# Shaping a minibinder against a CHAT domain-containing protein

The target is a CHAT domain-containing protein from Oscillatoriales.

Target sequence: MKKILIFLSNPTDSSQLRLDKEHNEIDEVLKQSKKRDEFQIVSKLAVRVKDLRRTLLELEDNEKAIVHFSGHGTRSKRLVLEDDSGKSKLVSSEALAQLFKLFQQQVECVILNACYSEEQAKAIHQYIDCVIGMNQAIGDKAAINFATAFYEALGAGKNYEKSFEFARNSLNLEGIPESETPKIRYRPRRDNSDIQETKASKNTDNSPPPTVSKIMTITDSPVEGQLAQAEGNIHQSFNKS

Starting binder: NSPYSSSTADENGFTFRFTLDDGRVVTITVPQDYVDEEDDGYAEAWFALRLDDQGIESDADYQRAYEEFKRAYRAYRRQ

A model of the two together, with the target as the first chain:
């Protein structure tokens, strides 16, 4: 059982996003999925920073979680959250990353479905093995389509990296010209065969298996990296700027 | 061409003006109830959200406007 923690931030002082539609689409595709009994959605509206912390604190030590944030990002490259009065407030990328550091054993994946969220994704990826963010503006229709297709693939039993590829492909199939806006930062958490083989070899061992992922890597912040702005031959202009 | 920007403050809030490279003037007023908040993140959020709505194509223009706003706003807050 994995929890999908959906955090929606739609401050009244900002342009309104169809976060209700995004949430309903995610719920629908997971409920209809082959793996539907493996996921539990927990949703928080009008998200403040303390709501992130409190919801993460409700995770039990043996629970695994996916964090899904939907809301505003700005070209200042910071997420917009709410305060108690519903006012928008920018959140420090490093403070957010330090919060996720405290839950790195439980949080497997963070999706930042918000414009210009790549800097937050980079900061979070210091501690979380799989982080998805947007390297530029993403339209509301594209954000909904991407999220829907991602969870549809997860519900069909695909891993995070494959589910990301299905979600990018969905944008192309729907003729939405934003398939290069979402970026994934990924390192293997652990090879499931290493975990399973280790347990199977020991059979009677009550010790937890080693949780060291196989070699990780990677993700350099830029990129795609290397691709980015100055590496124009990588493909489209996911430019590092 | 100095100055690219100016700011004023009154009971309505903190108003920042910035001239883009193409000559267009952007004017954004942070409302007083956001200025009243102790954390600058409120004023910065209001400003960034409205700046994003201005259709500024140049990232350099955008970043210059945003950084000059932060500098001017900090200077105002310290008075």

All structures and binding outcomes here are computed predictions, not measurements.

## Helices 2 and 3 and their connecting loop

Round 1 makes S58P in the starting binder, our first reference, at a loop serine that grazes target R75. In predicted binding, the variant is greatly impaired. It finds no reliable placement on the target, perhaps because proline restricts the loop's backbone.

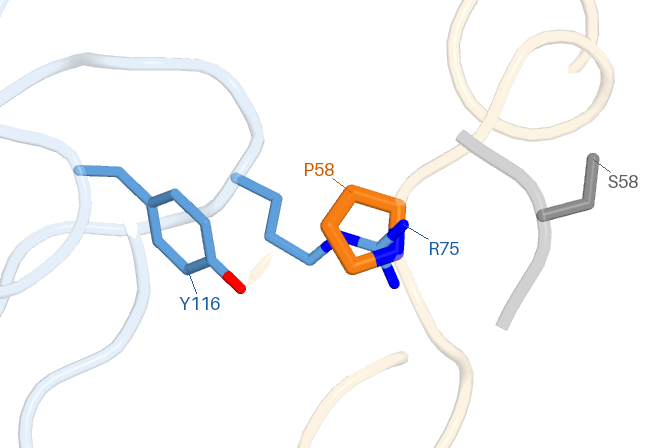
S58P near target R75 and Y116, with the old side chain gray, the new one orange and target residues blue. These views use one predicted model apiece and draw its polar contacts as dashes; a bond that most other predictions lack is treated as absent in the text.

Round 2 combines A45Y, D52S and Q79R. A45 rests against target S88, K89 and L90; D52 touches target T74 and hydrogen-bonds to the R75 backbone; Q79 has no lasting contact. Predicted binding deteriorates sharply, leaving no dependable pose. Tyrosine may overfill the alanine's space, and serine may fall short of R75.

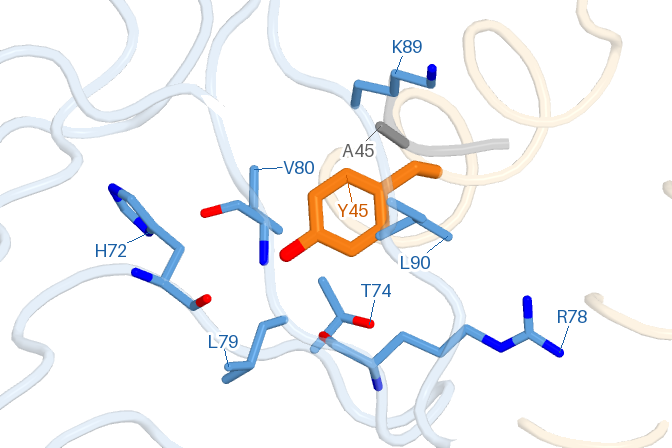
A45Y among target T74, V80, K89 and L90.

Round 3 pairs R50K with Y62Q. R50 hydrogen-bonds to the backbone of target D13, while Y62 lies against target R75 and bonds to the S76 backbone. The result is a steep decline in predicted binding. Docking becomes uncertain, possibly because lysine keeps arginine's charge without its bonding geometry, or because glutamine cannot replace an aromatic surface.

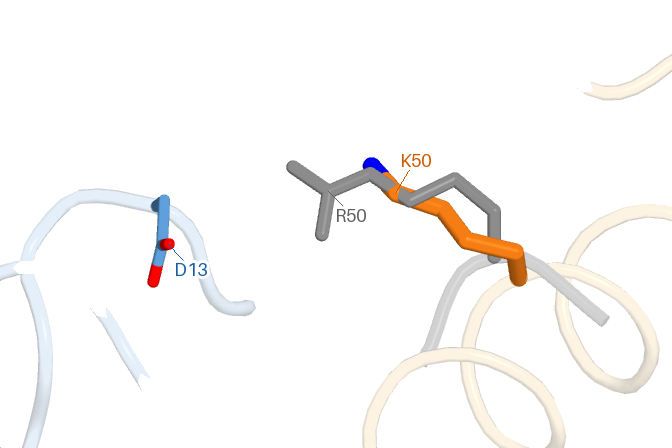
R50K beside target D13.

Round 4 tries E44N and D59I. E44 brushes target L90, and D59 forms a salt bridge with target R75. The design ends up a much weaker predicted binder, without a clear pose. Isoleucine cannot keep that bridge, a plausible cause, although both substitutions remove negative charge.

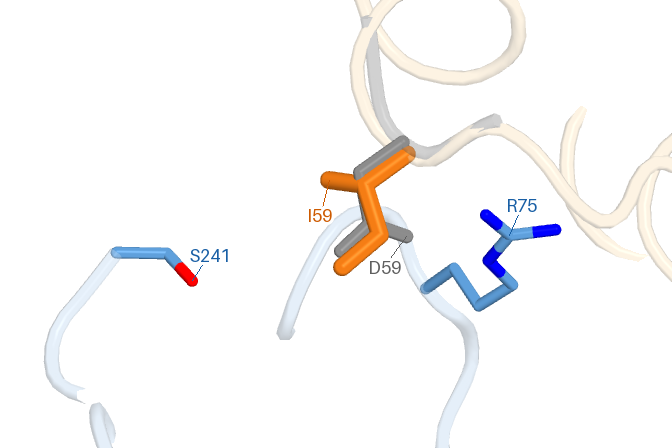
D59I with target R75 and S241.

Round 5 makes T8S, on a strand without stable target contact, and Q63M, at a glutamine bonded to the backbone of target R75. Predicted binding is essentially unchanged, and the reference stays. M63 only skims R75, suggesting that this hydrogen bond is dispensable.

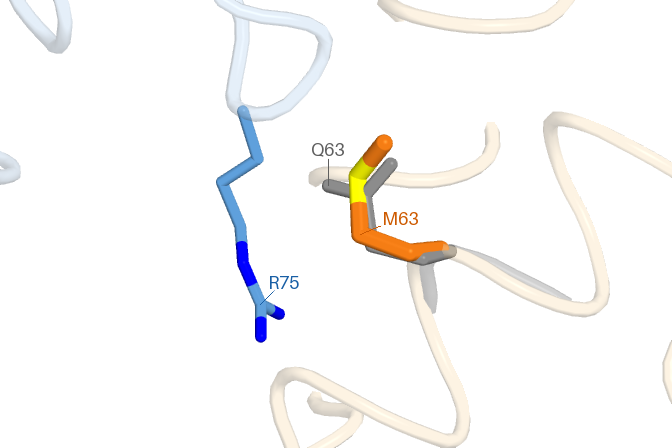
Q63M beside target R75.

Round 6 joins A45Q, at the alanine facing target S88 through L90, with Y66H, at a ring resting on target S76. Modelled binding deteriorates severely, and no convincing complex emerges. Crowding at position 45 is again plausible, though the smaller, more polar histidine could also contribute.

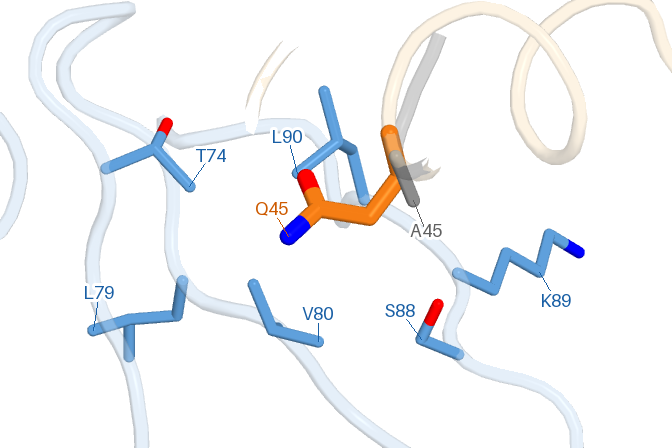
A45Q facing target V80, S88, K89 and L90.

Round 7 introduces E44A, A48P and Q63R, where the original residues meet target L90, T74 and the R75 backbone, respectively. What follows is a large drop in predicted binding, with placement unresolved. Proline is the natural suspect: it lacks the backbone NH that helix 2 uses for internal hydrogen bonding.

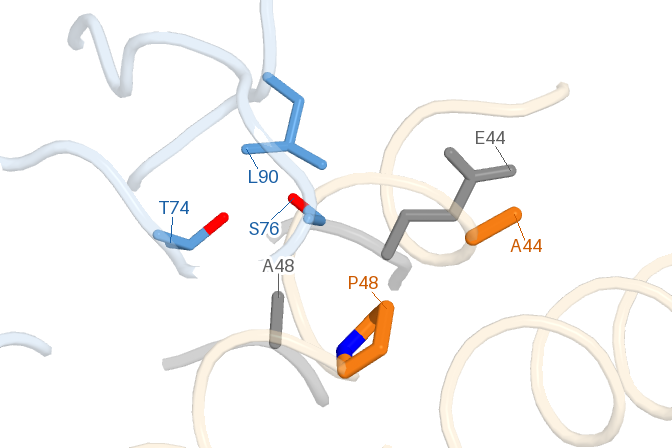
A48P and E44A with target T74, S76 and L90.

Round 8 combines Y34F, A45Q and D52T. Y34 hydrogen-bonds to target D13 and leans on K87, A45 faces target S88 through L90, and D52 holds the backbone of target R75. The binder comes out far weaker in the prediction and has no trustworthy pose. Every enlargement of A45 has accompanied a loss, but the missing tyrosine hydroxyl or aspartate carboxylate could matter too.

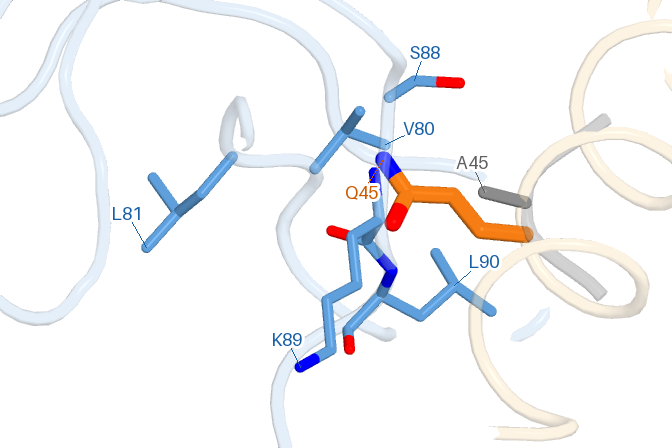
A45Q near target V80, L81 and S88 through L90.

## The start of helix 2 and its surroundings

Round 9 makes G41N and Y42N. G41 shares a backbone-to-backbone hydrogen bond with target L90; Y42 bonds to target D83 and lies against D83, K87 and K89. Predicted binding is greatly improved, and this becomes the reference.

N41 now nestles against L90 and bonds to its backbone. N42 keeps a bond to D83 and adds one to the backbone of target S88, although binder D33 loses its backbone bond to K87. Short amides can both donate and accept hydrogen bonds, which probably suits the exposed backbone of this target strand.

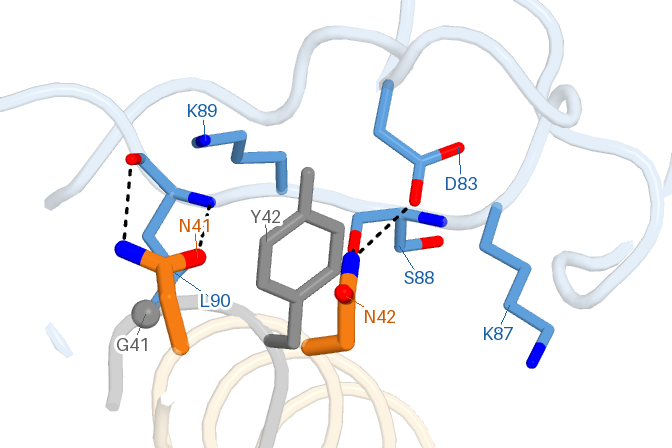
G41N and Y42N along target D83 and K87 through L90.

Round 10 brings Y4R, E38D and R74S, all at binder positions lacking persistent target contact. Computed binding improves, and all three join the reference. The new residues make no lasting contact either. Elsewhere, binder E44 gains a salt bridge to target R78 and packing against L90, Y62 picks up a bond to the backbone of target S76, and Q63 loses its bond to target R75. The effect seems indirect and cannot be assigned to one substitution.

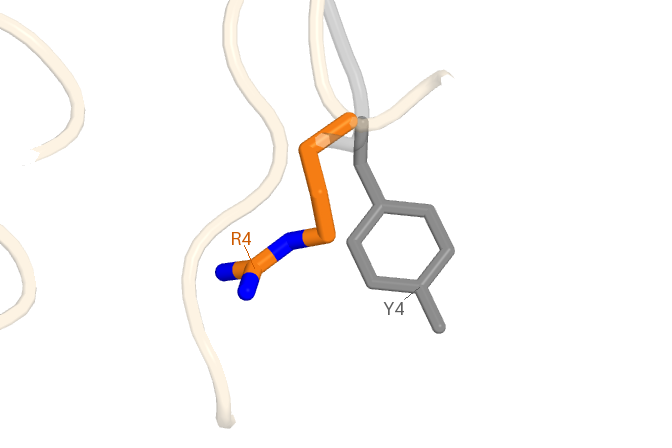
Y4R, with no target residue close enough to draw.

Round 11 tests E37Q and N41E. E37 forms a salt bridge with target K87, while N41 touches target K89 and L90 and bonds to the L90 backbone. Together they bring a large decline in expected binding. E41 gains a salt bridge to target R78, but Q37 loses the K87 bridge, and both positions 41 and 44 let go of L90. The new charge pair apparently cannot repay those losses.

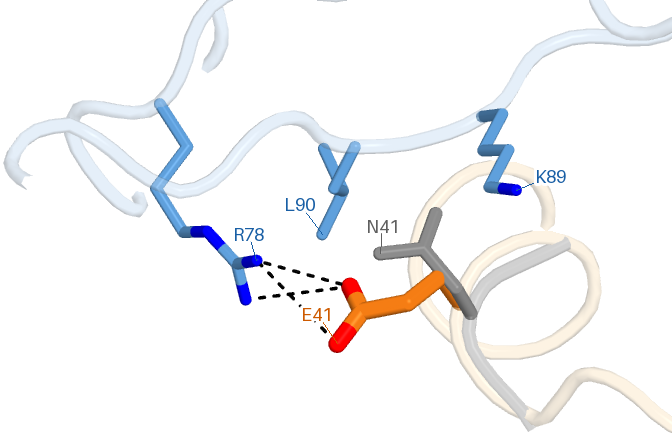
N41E with target R78, K89 and L90.

## Helix 3 and the approach to target R75

Round 12 makes R50V, E57R and D59V. R50 bonds to the backbone of target D13, while E57's backbone and D59's carboxylate both engage target R75. The design ends up much weaker in predicted binding, with no settled pose. Valine can replace neither polar side chain, and R57 may repel R75. Both positions 50 and 59 have now figured in repeated losses, though never alone.

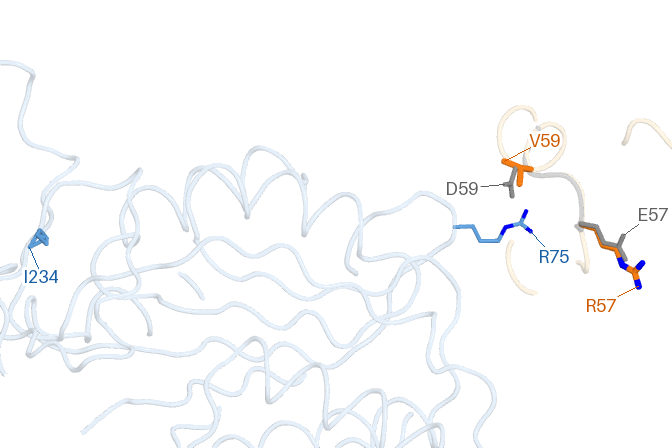
E57R and D59V with target R75 and I234.

Round 13 tries K70L, at a helix 3 lysine with no stable target contact. Predicted binding is improved, and L70 enters the reference. The leucine makes no regular contact either, and binder A45 loses its packing against target K89, so the contacts do not explain the gain.

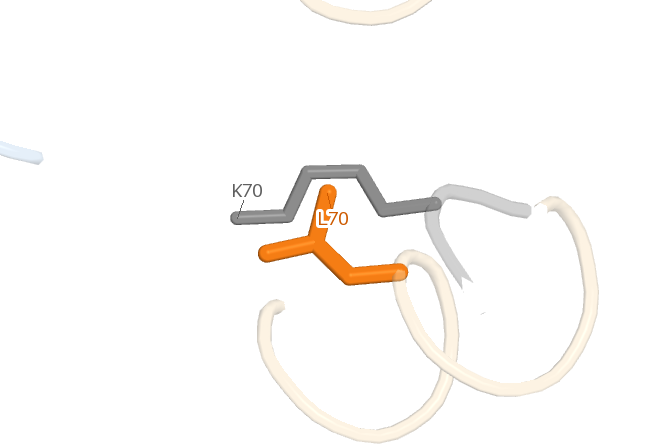
K70L, with no target residue within drawing range.

## Along the target strand from K87 to L90

Round 14 pairs E37Q with N42Y. E37 bridges to target K87, and N42 bonds to target D83 and the S88 backbone. Modelled binding remains comparable, so the reference stands. Y42 bonds to D83 and recovers its broad packing, while positions 33 and 37 lose their K87 bridges.

Unless these effects cancel, neither N42 nor the E37 bridge is essential. That points tentatively to position 41 as the main factor in rounds 9 and 11.

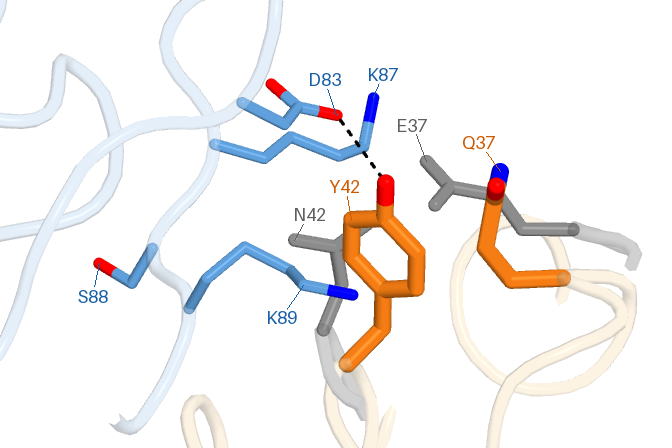
N42Y and E37Q beside target D83, K87, S88 and K89.

Round 15 combines E37D, at the glutamate paired with target K87, and S58L, at the serine grazing target R75. The outcome is a steep fall in predicted binding and an uncertain placement. Aspartate has less reach, but since round 14 tolerates losing the bridge, suspicion leans toward position 58, where proline alone is also harmful.

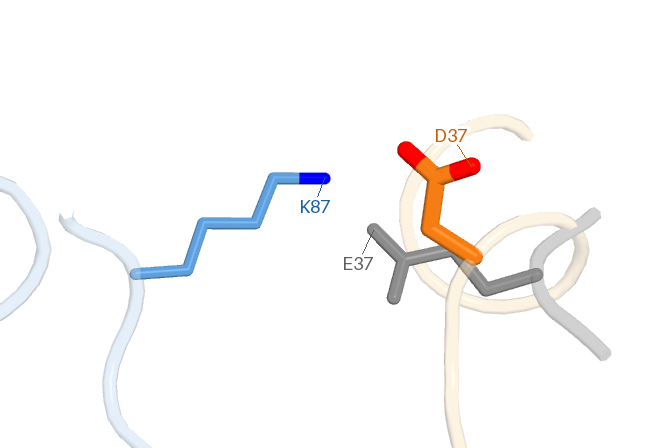
E37D beside target K87.

Round 16 makes N41Q, E44Y and A48L. N41 holds the backbone of target L90, E44 bridges to target R78 and touches L90, and A48 rests on target T74. The binder ends up far weaker by prediction.

Its pose shifts. Q41 bonds to R78 and, through its backbone, to L90; Y44 touches L90 but has no salt bridge; L48 reaches target S76 as well as T74. Despite some new contacts elsewhere, binder E37 loses its bridge to target K87 and Y62 its packing against S76. The larger side chains may push helix 2 out of its preferred position.

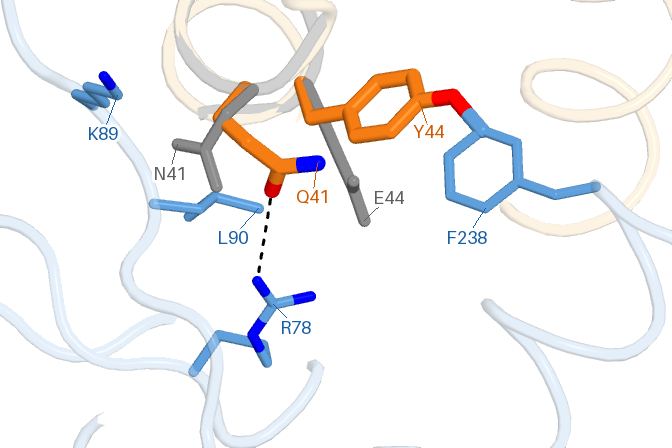
N41Q and E44Y with target R78, K89 and L90.

## The whole interface

The best design is the reference from round 13, carrying Y4R, E38D, G41N, Y42N, K70L and R74S. It has a confidently modelled interface and is predicted to bind far better than the start.

Final binder: NSPRSSSTADENGFTFRFTLDDGRVVTITVPQDYVDEDDDNNAEAWFALRLDDQGIESDADYQRAYEEFLRAYSAYRRQ

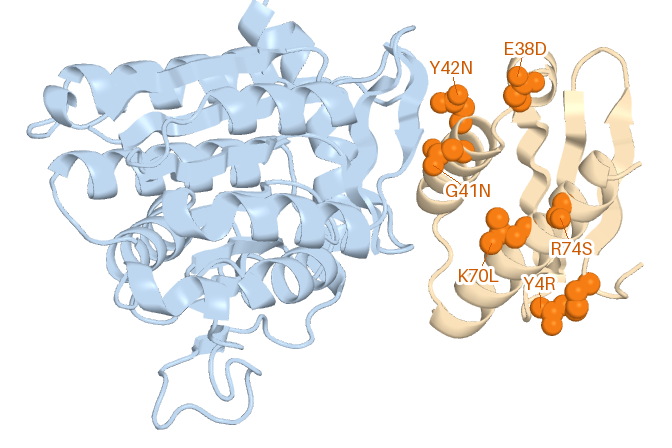
The final complex, with the target pale blue, the binder pale orange and side chains that differ from the start as orange spheres.

The predictions favor a binder whose helix 2 lies close along target S88 through L90: a short amide at position 41, asparagine or tyrosine at 42 to bond to target D83, glutamate at 44 facing target R78, and small residues at 45 and 48. They also favor keeping binder Y34 and R50 as hydrogen-bond donors to target D13, acidic D52 and D59 around target R75, and aromatic Y62 and Y66 against target S76. Binder Q63 appears replaceable, and leucine at 70 helps without lasting contact.

They disfavor proline at 58 and, on the less certain evidence of combined substitutions, proline within helix 2, bulk at 45 or 48, longer side chains at 41, and loss of the acids around target R75.